# Reshaping a minibinder against a Pvc16 N-terminal domain protein

The target was a Pvc16 N-terminal domain-containing protein, possibly just one domain of it, and the starting design was a 67-residue minibinder.

Target sequence: MAILKDVGETLKALLQQGISELSADDSITFDSPADIESTTTPKLSVFLYQIVESSYLRNTGSEPVGIDRMRYPPLTLDLHYIFTPYAKNREIELIILEKLMQIFYDSPVLREEMLMGSLKGSGNDEIRIVPDNLTLDDVNKLWERFPNKAFKISPSYILTPVRVPSGRPPVRISRVMEKDIDLYRMGKK

Starting binder: SSAIDEAERAAREFMRDAMRAFAEHVRENGGDDEEDARLFLELFSLHNRMWSAIDQLRREEARRRRS

Predicted complex (target, then binder):
Amino acid sequence: MAILKDVGETLKALLQQGISELSADDSITFDSPADIESTTTPKLSVFLYQIVESSYLRNTGSEPVGIDRMRYPPLTLDLHYIFTPYAKNREIELIILEKLMQIFYDSPVLREEMLMGSLKGSGNDEIRIVPDNLTLDDVNKLWERFPNKAFKISPSYILTPVRVPSGRPPVRISRVMEKDIDLYRMGKK
Amino acid sequence: SSAIDEAERAAREFMRDAMRAFAEHVRENGGDDEEDARLFLELFSLHNRMWSAIDQLRREEARRRRS
């Protein structure tokens, strides 16, 4: 199961398609700004820096599957990203950011046909791209995590909701098969 | 409505122009990376407020058409 990886791959595909400066295969990386060196070739860091679980949907409980089984609810996540451009000069970096902001403004919802890989058929029909207004204090705290790196202009967006299906089988409501329960795990791969 | 469509178009043009002016300012003046990041956060916040306002107008228009 590669839900989180394929969210990143979906973002990469969307941005590469719309930003000609990032058309090279290795122009978009998921590495932290802490691990990126200056370059003359344009690059973009798409960095997932925080994952927040929502327990909102837990109030709906398990879902029926057929007449004698119940499905565990999915793990629902908000994925917090920062987007940091690297190029030979600041003008090119800001051009990349302008294009990125316009792409997300124009496509604020990733619909099923855009979703790549394991996201298809996973219960993820739509994932919203929501801008995140970090305060200066938030930015300072985040960049403290990148020792010896000066601040770079890095807009933040939240991808929400991202559903990770339970890895547990539906539970038989008339009888519990104890060995089958022990073999399953929460919906991660 | 054509009025909401025009407002959205104007917002896109404003943000495009604002980002271009910010980029030129940074290029011409050279930058304290931290201060330029601070100024960008202000601009990004404005962009996001404009986005939210247009979205609210769209939702209200849809609600009115249902009645």

The binder laid two helices across the target. Helix 1 followed the target's helical stretch from R90 to D106, mixing hydrophobic packing with salt bridges. Helix 2 set the binder's F40, F44 and W51 against a largely nonpolar surface that included the target's M101, P131, P155 and Y157.

Every structure and binding outcome here was computed, and none was measured. Each mutant was built on and compared with the best design so far, called the template.

## 1. L43->I + F44->W

Both changes fell in the binder's helix 2. L43 had no steady contact with the target, while F44 packed against the target's M101, P131, P155 and Y157.

Per the model, the pair probably lowered affinity sharply, and the template stayed. The mutant could not be placed with confidence, leaving no contacts to interpret. Isoleucine suits helices less well than leucine, but this result could not separate the two changes.

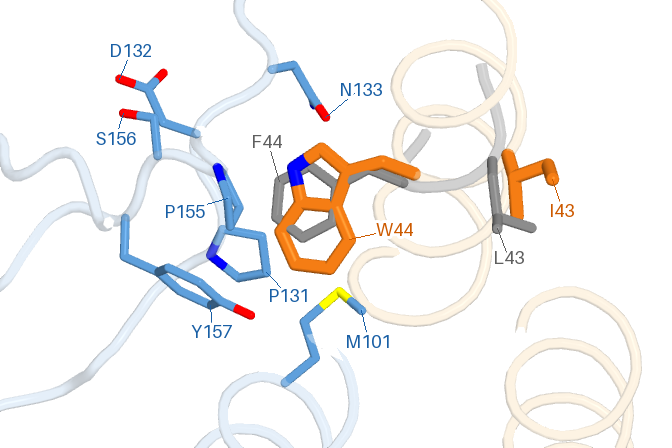
L43->I + F44->W near the target's M101, P131 and Y157, with old side chains in gray, new ones in orange and target residues in blue. Each close-up shows one of several predicted models, with close polar atoms joined by dashes; only those that persist from model to model count as bonds in the text.

## 2. A11->G

The binder's A11, in helix 1, made no lasting contact with the target.

With glycine there, the binder was predicted to hold the target much more tightly, and it became the template. G11 only grazed the target's Y105. Removing a methyl group may have let the helix settle closer to that ring, though the contacts hardly explained so large a gain.

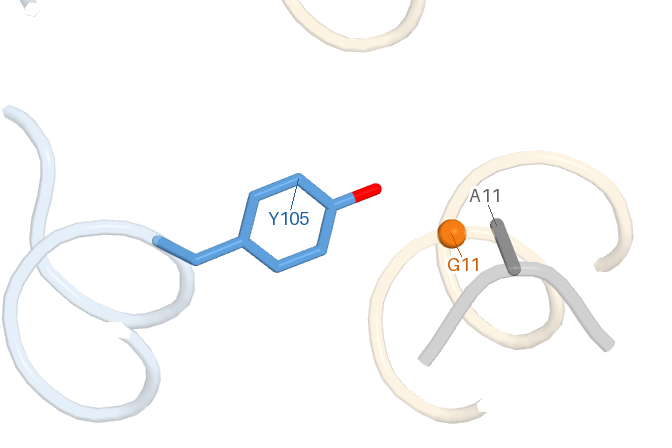
A11->G beside the target's Y105.

## 3. F44->V + S45->L

In helix 2, the binder's F44 rested on the target's M101, P155 and Y157, and S45 just brushed the target's N133.

This mutant's affinity was estimated to be far below the template's, and it was dropped. No reliable pose emerged. Valine plausibly left the aromatic ring's space unfilled, although leucine could also have crowded the target's polar loop.

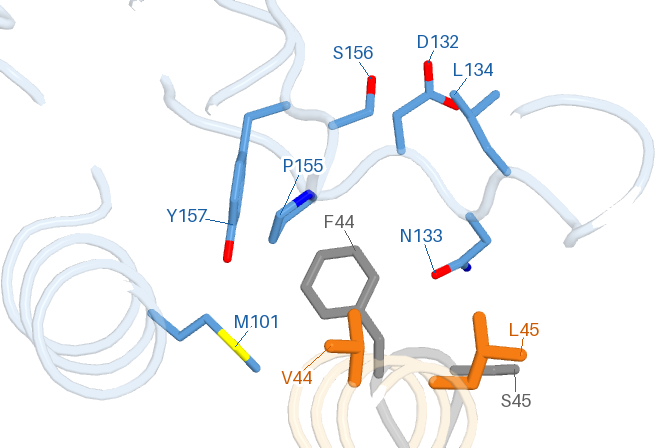
F44->V + S45->L near the target's M101, N133, P155 and Y157.

## 4. A23->L

The binder's A23, in helix 1, lay against the target's L94.

Leucine made the binder much less potent in the prediction, so alanine stayed. The model found no convincing placement. Where helices meet closely enough for alanine to touch, a larger side chain may simply push them apart.

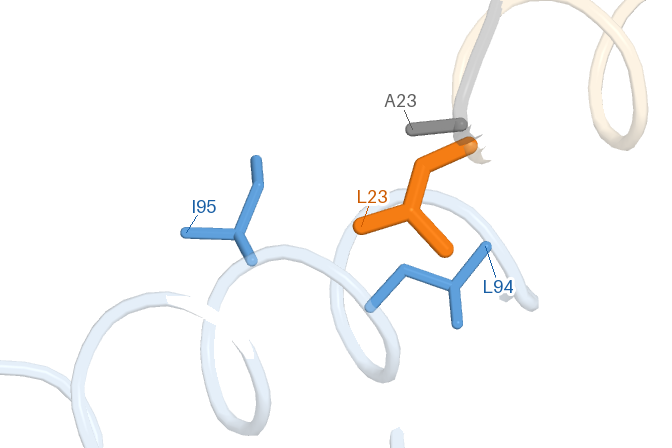
A23->L near the target's L94 and I95, with the mutant laid onto the earlier design's pose.

## 5. R12->D + R16->Y

The binder's R12, in helix 1, formed a salt bridge with the target's D106, packed on Y105 and shared a backbone hydrogen bond with Q102. One turn along, the binder's R16 lightly touched the target's E98 and Q102.

The model suggested a steep fall in affinity, and the template was kept. The pose was uncertain. A short, negative aspartate facing the target's D106 was a plausible culprit, but tyrosine also removed a positive charge near this acidic surface.

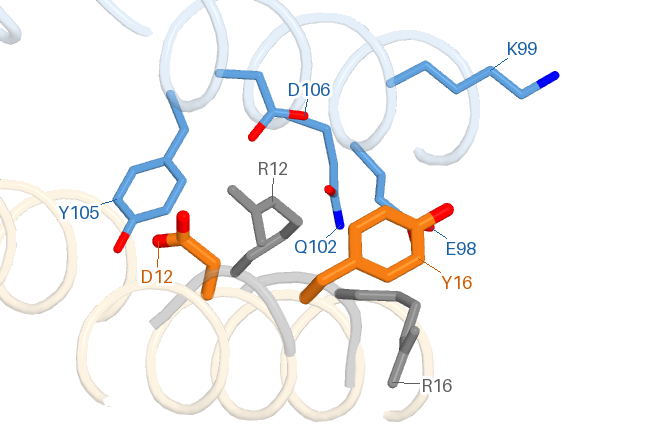
R12->D + R16->Y near the target's E98, Q102, Y105 and D106, with the mutant laid onto the earlier design's pose.

## 6. A37->L + N48->R

On helix 2, the binder's A37 touched the target's F151. The binder's N48 packed on the target's P131 and N133, hydrogen bonding to the latter.

This mutant was expected to bind more tightly, and both changes entered the template. L37 reached the target's L136 and V139 as well as F151, while R48 kept its predecessor's packing and hydrogen bonded to the backbone of P131. Elsewhere, the binder's H47 gained the target's M101 and P131, and the binder's W51 lost F104, Y105 and Y157. Fuller hydrophobic packing and the backbone bond could each have helped.

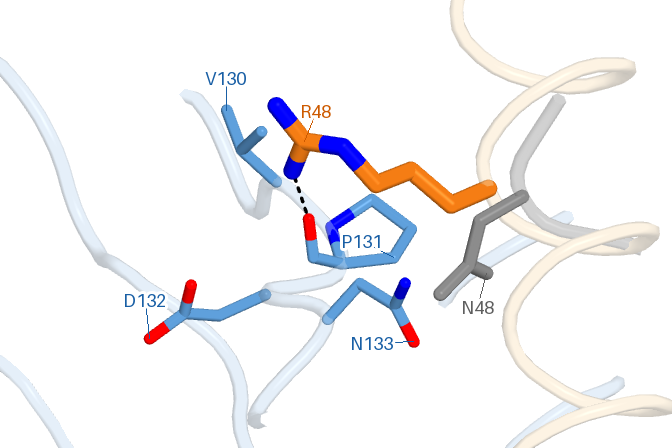
N48->R beside the target's P131, D132 and N133.

## 7. R20->K + F44->L

The binder's R20, in helix 1, made a salt bridge with the target's E98. In helix 2, F44 still sat against the target's M101, P131, P155 and Y157.

Estimated affinity fell far below that of the template, which was retained. The mutant had no trustworthy pose. Lysine preserved the charge, so suspicion fell mainly on leucine: as in mutant 3, position 44 had lost its broad aromatic face.

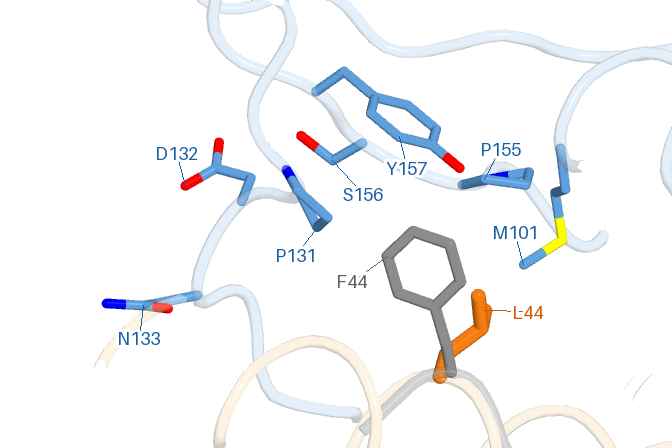
F44->L near the target's M101, P131, P155 and Y157.

## 8. F44->W

This time the binder's F44, lying on the target's M101, P131, P155 and Y157, was changed alone.

Tryptophan made the binder more potent by the model's estimate, and it was carried forward. W44 kept that packing and added a hydrogen bond to the backbone of the target's D132. Its ring NH, which phenylalanine lacks, seemed well suited to a nonpolar site edged by exposed backbone. The predicted loss in mutant 1 may therefore have come from L43->I, or from the earlier template it was built on.

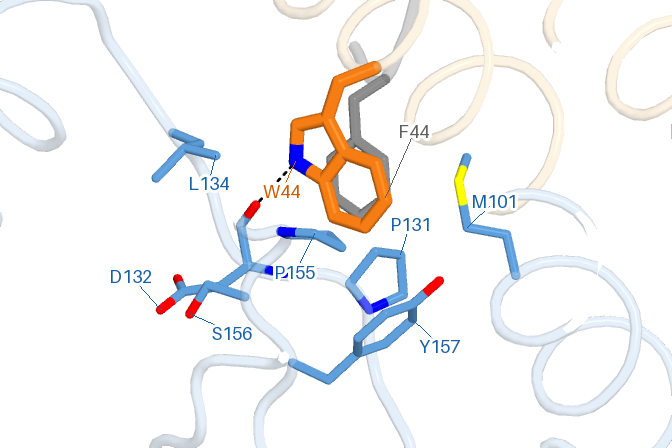
F44->W among the target's M101, P131, D132, P155 and Y157.

## 9. F22->L + G31->A

The binder's F22, in helix 1, packed on the target's L94 and I153. G31, in the loop between the binder's helices, had no steady partner on the target.

According to the model, the pair probably raised affinity, and this mutant became the template. L22 kept the target's L94 but gave up I153, while A31 packed against the target's R90, as did the binder's D36. A snugger fit around R90 or a stiffer loop might have contributed, but neither change was tested alone.

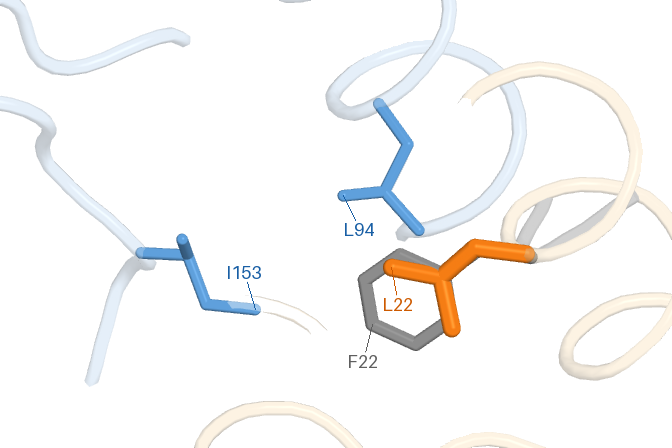
F22->L near the target's L94 and I153.

## 10. R20->E + R48->K

The binder's R20 packed on and formed a salt bridge with the target's E98. In helix 2, R48 lay along the target's P131, D132 and N133, hydrogen bonding to the backbone at P131 and D132 and also to N133.

The mutant was predicted to bind about as well as the template, which stayed. E20 put a like charge near the target's E98, and K48 kept the packing but only the hydrogen bond to P131. The salt bridge was apparently dispensable and lysine an adequate stand-in, unless the two effects offset each other.

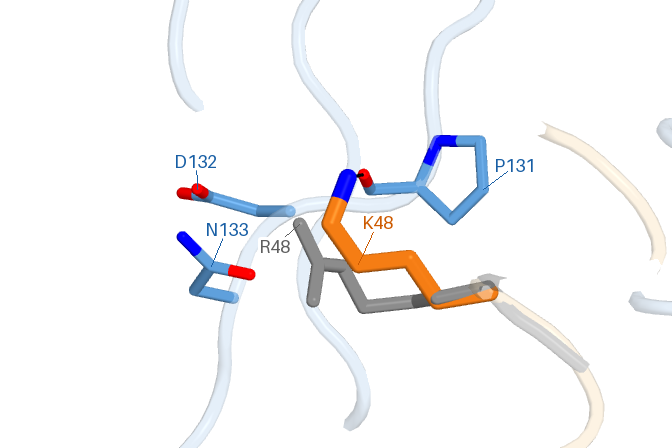
R48->K beside the target's P131, D132 and N133.

## 11. R12->Q + R59->Y

The binder's R12 packed on the target's Q102, Y105 and D106, forming a salt bridge with the last. R59, far along helix 2, sat near the like charge of the target's R128.

Estimated affinity stayed close to the template's, and neither change was adopted. Q12 hydrogen bonded to the target's Q102 and D106 and still packed on Q102 and Y105, which may have made up for the salt bridge. Y59 removed the like-charge pairing but found no steady contact.

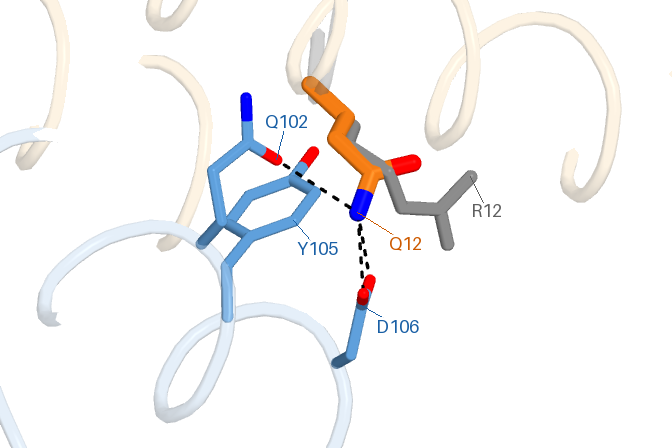
R12->Q beside the target's Q102, Y105 and D106.

## 12. R48->H + W51->M

In helix 2, the binder's R48 hydrogen bonded along the target's P131 to N133 stretch, and W51 covered the target's P108, V130 and P131.

Together these changes left the binder far less potent in the prediction, and they were discarded. H48 kept the packing but made no hydrogen bonds. M51 lost the tryptophan's partners and touched the target's Y105 instead. Either the missing backbone bonds or the missing ring could have been responsible.

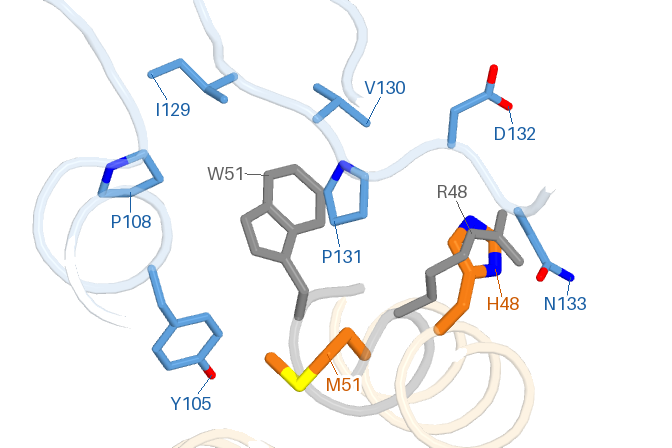
R48->H + W51->M near the target's Y105, P108, V130, P131 and N133.

## 13. L37->V

The binder's L37, in helix 2, packed against the target's L136, V139 and F151.

Per the model, valine probably cut affinity heavily, so leucine stayed. V37 reached only F151, as the original alanine had, and the binder's M15, A23 and D33 also lost contacts. Leucine's length appeared necessary to span this hydrophobic patch, which suggested that it had contributed to mutant 6's gain.

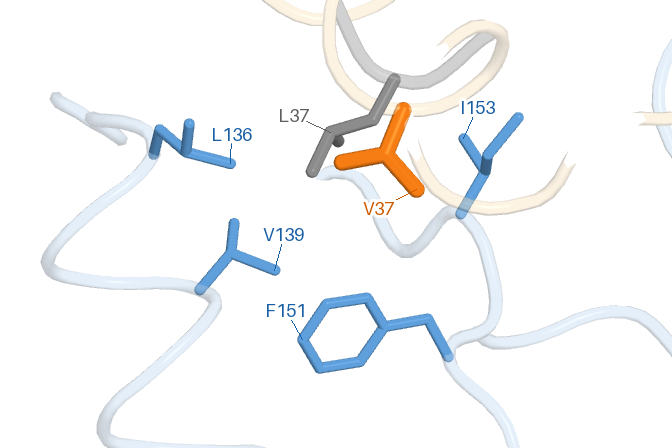
L37->V near the target's L136, V139 and F151.

## 14. R12->H

The binder's R12, with its salt bridge to the target's D106 and packing on Q102 and Y105, was now changed by itself.

This mutant was predicted to bind more loosely, and the template was unchanged. H12 retained only the target's Y105. Unlike arginine or glutamine, the stiffer histidine seemed unable to reach the polar partners on either side.

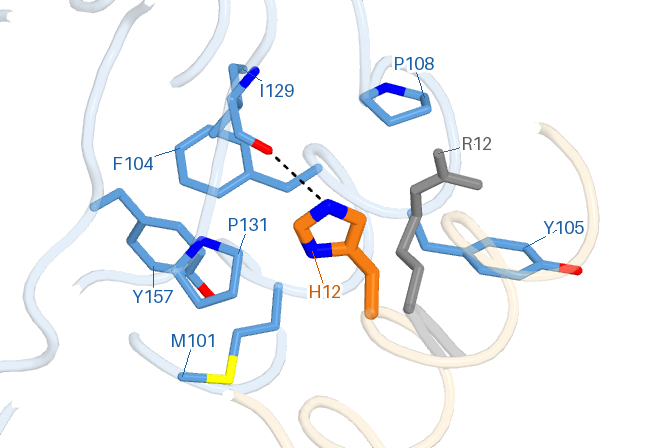
R12->H with the target's M101, F104, Y105 and P108, with the old binder laid onto the new pose.

## 15. D36->E

The binder's D36, early in helix 2, both packed on and formed a salt bridge with the target's R90.

With glutamate, estimated affinity was far lower than the template's, and aspartate stayed. E36 kept the salt bridge but packed on the target's I153 instead of R90. The binder's A23 also lost the target's E91, and its D33 lost F151. The extra methylene may have disturbed a close fit even though the charge was preserved.

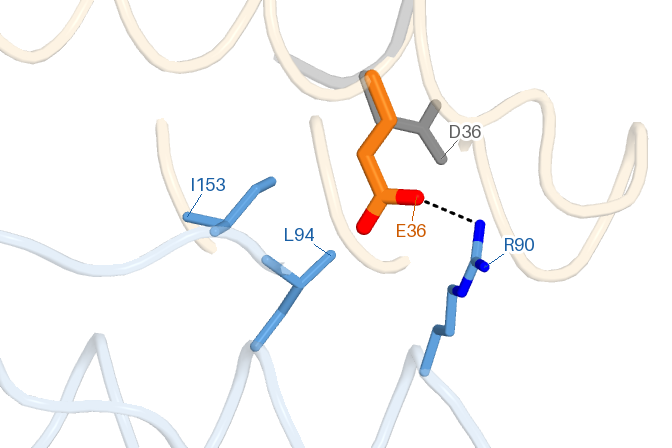
D36->E near the target's R90, L94 and I153.

## What this target wants from a binder

The best design was mutant 9, carrying A11->G + F22->L + G31->A + A37->L + F44->W + N48->R. It was predicted to bind far better than the starting design, with a confidently modelled interface.

Final binder: SSAIDEAERAGREFMRDAMRALAEHVRENGADDEEDLRLFLELWSLHRRMWSAIDQLRREEARRRRS

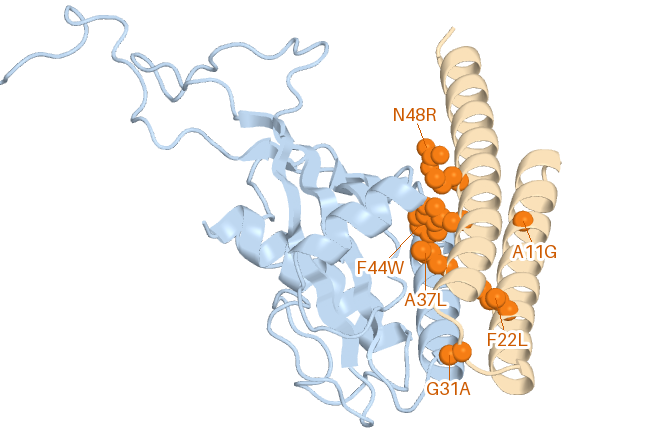
The final complex, with the target in pale blue, the binder in pale orange and the side chains that differ from the start as orange spheres.

On the binder's helix 2, the predictions favored a large aromatic at 44, best of all a tryptophan able to bond to the target's D132 backbone, and leucine at 37 to span the target's L136, V139 and F151. They also favored a long, basic hydrogen-bond donor at 48, tryptophan at 51 and a short aspartate at 36 facing the target's R90, though 48 and 51 were never changed alone.

On helix 1, they favored small residues at 11 and 23, and a flexible polar side chain at 12 that could reach the target's Q102 and D106. Leucine at 22 and alanine in the loop at 31 were supported only as a pair. The charges at binder positions 20 and 59 seemed to matter little.

The predictions argued against bulk at 23, shorter side chains at 37, histidine at 12 and glutamate at 36. From paired changes, they also cautioned against aliphatic residues at 44, aspartate at 12, and histidine at 48 with methionine at 51. Overall, side-chain length and fit appeared to count for more than charge alone.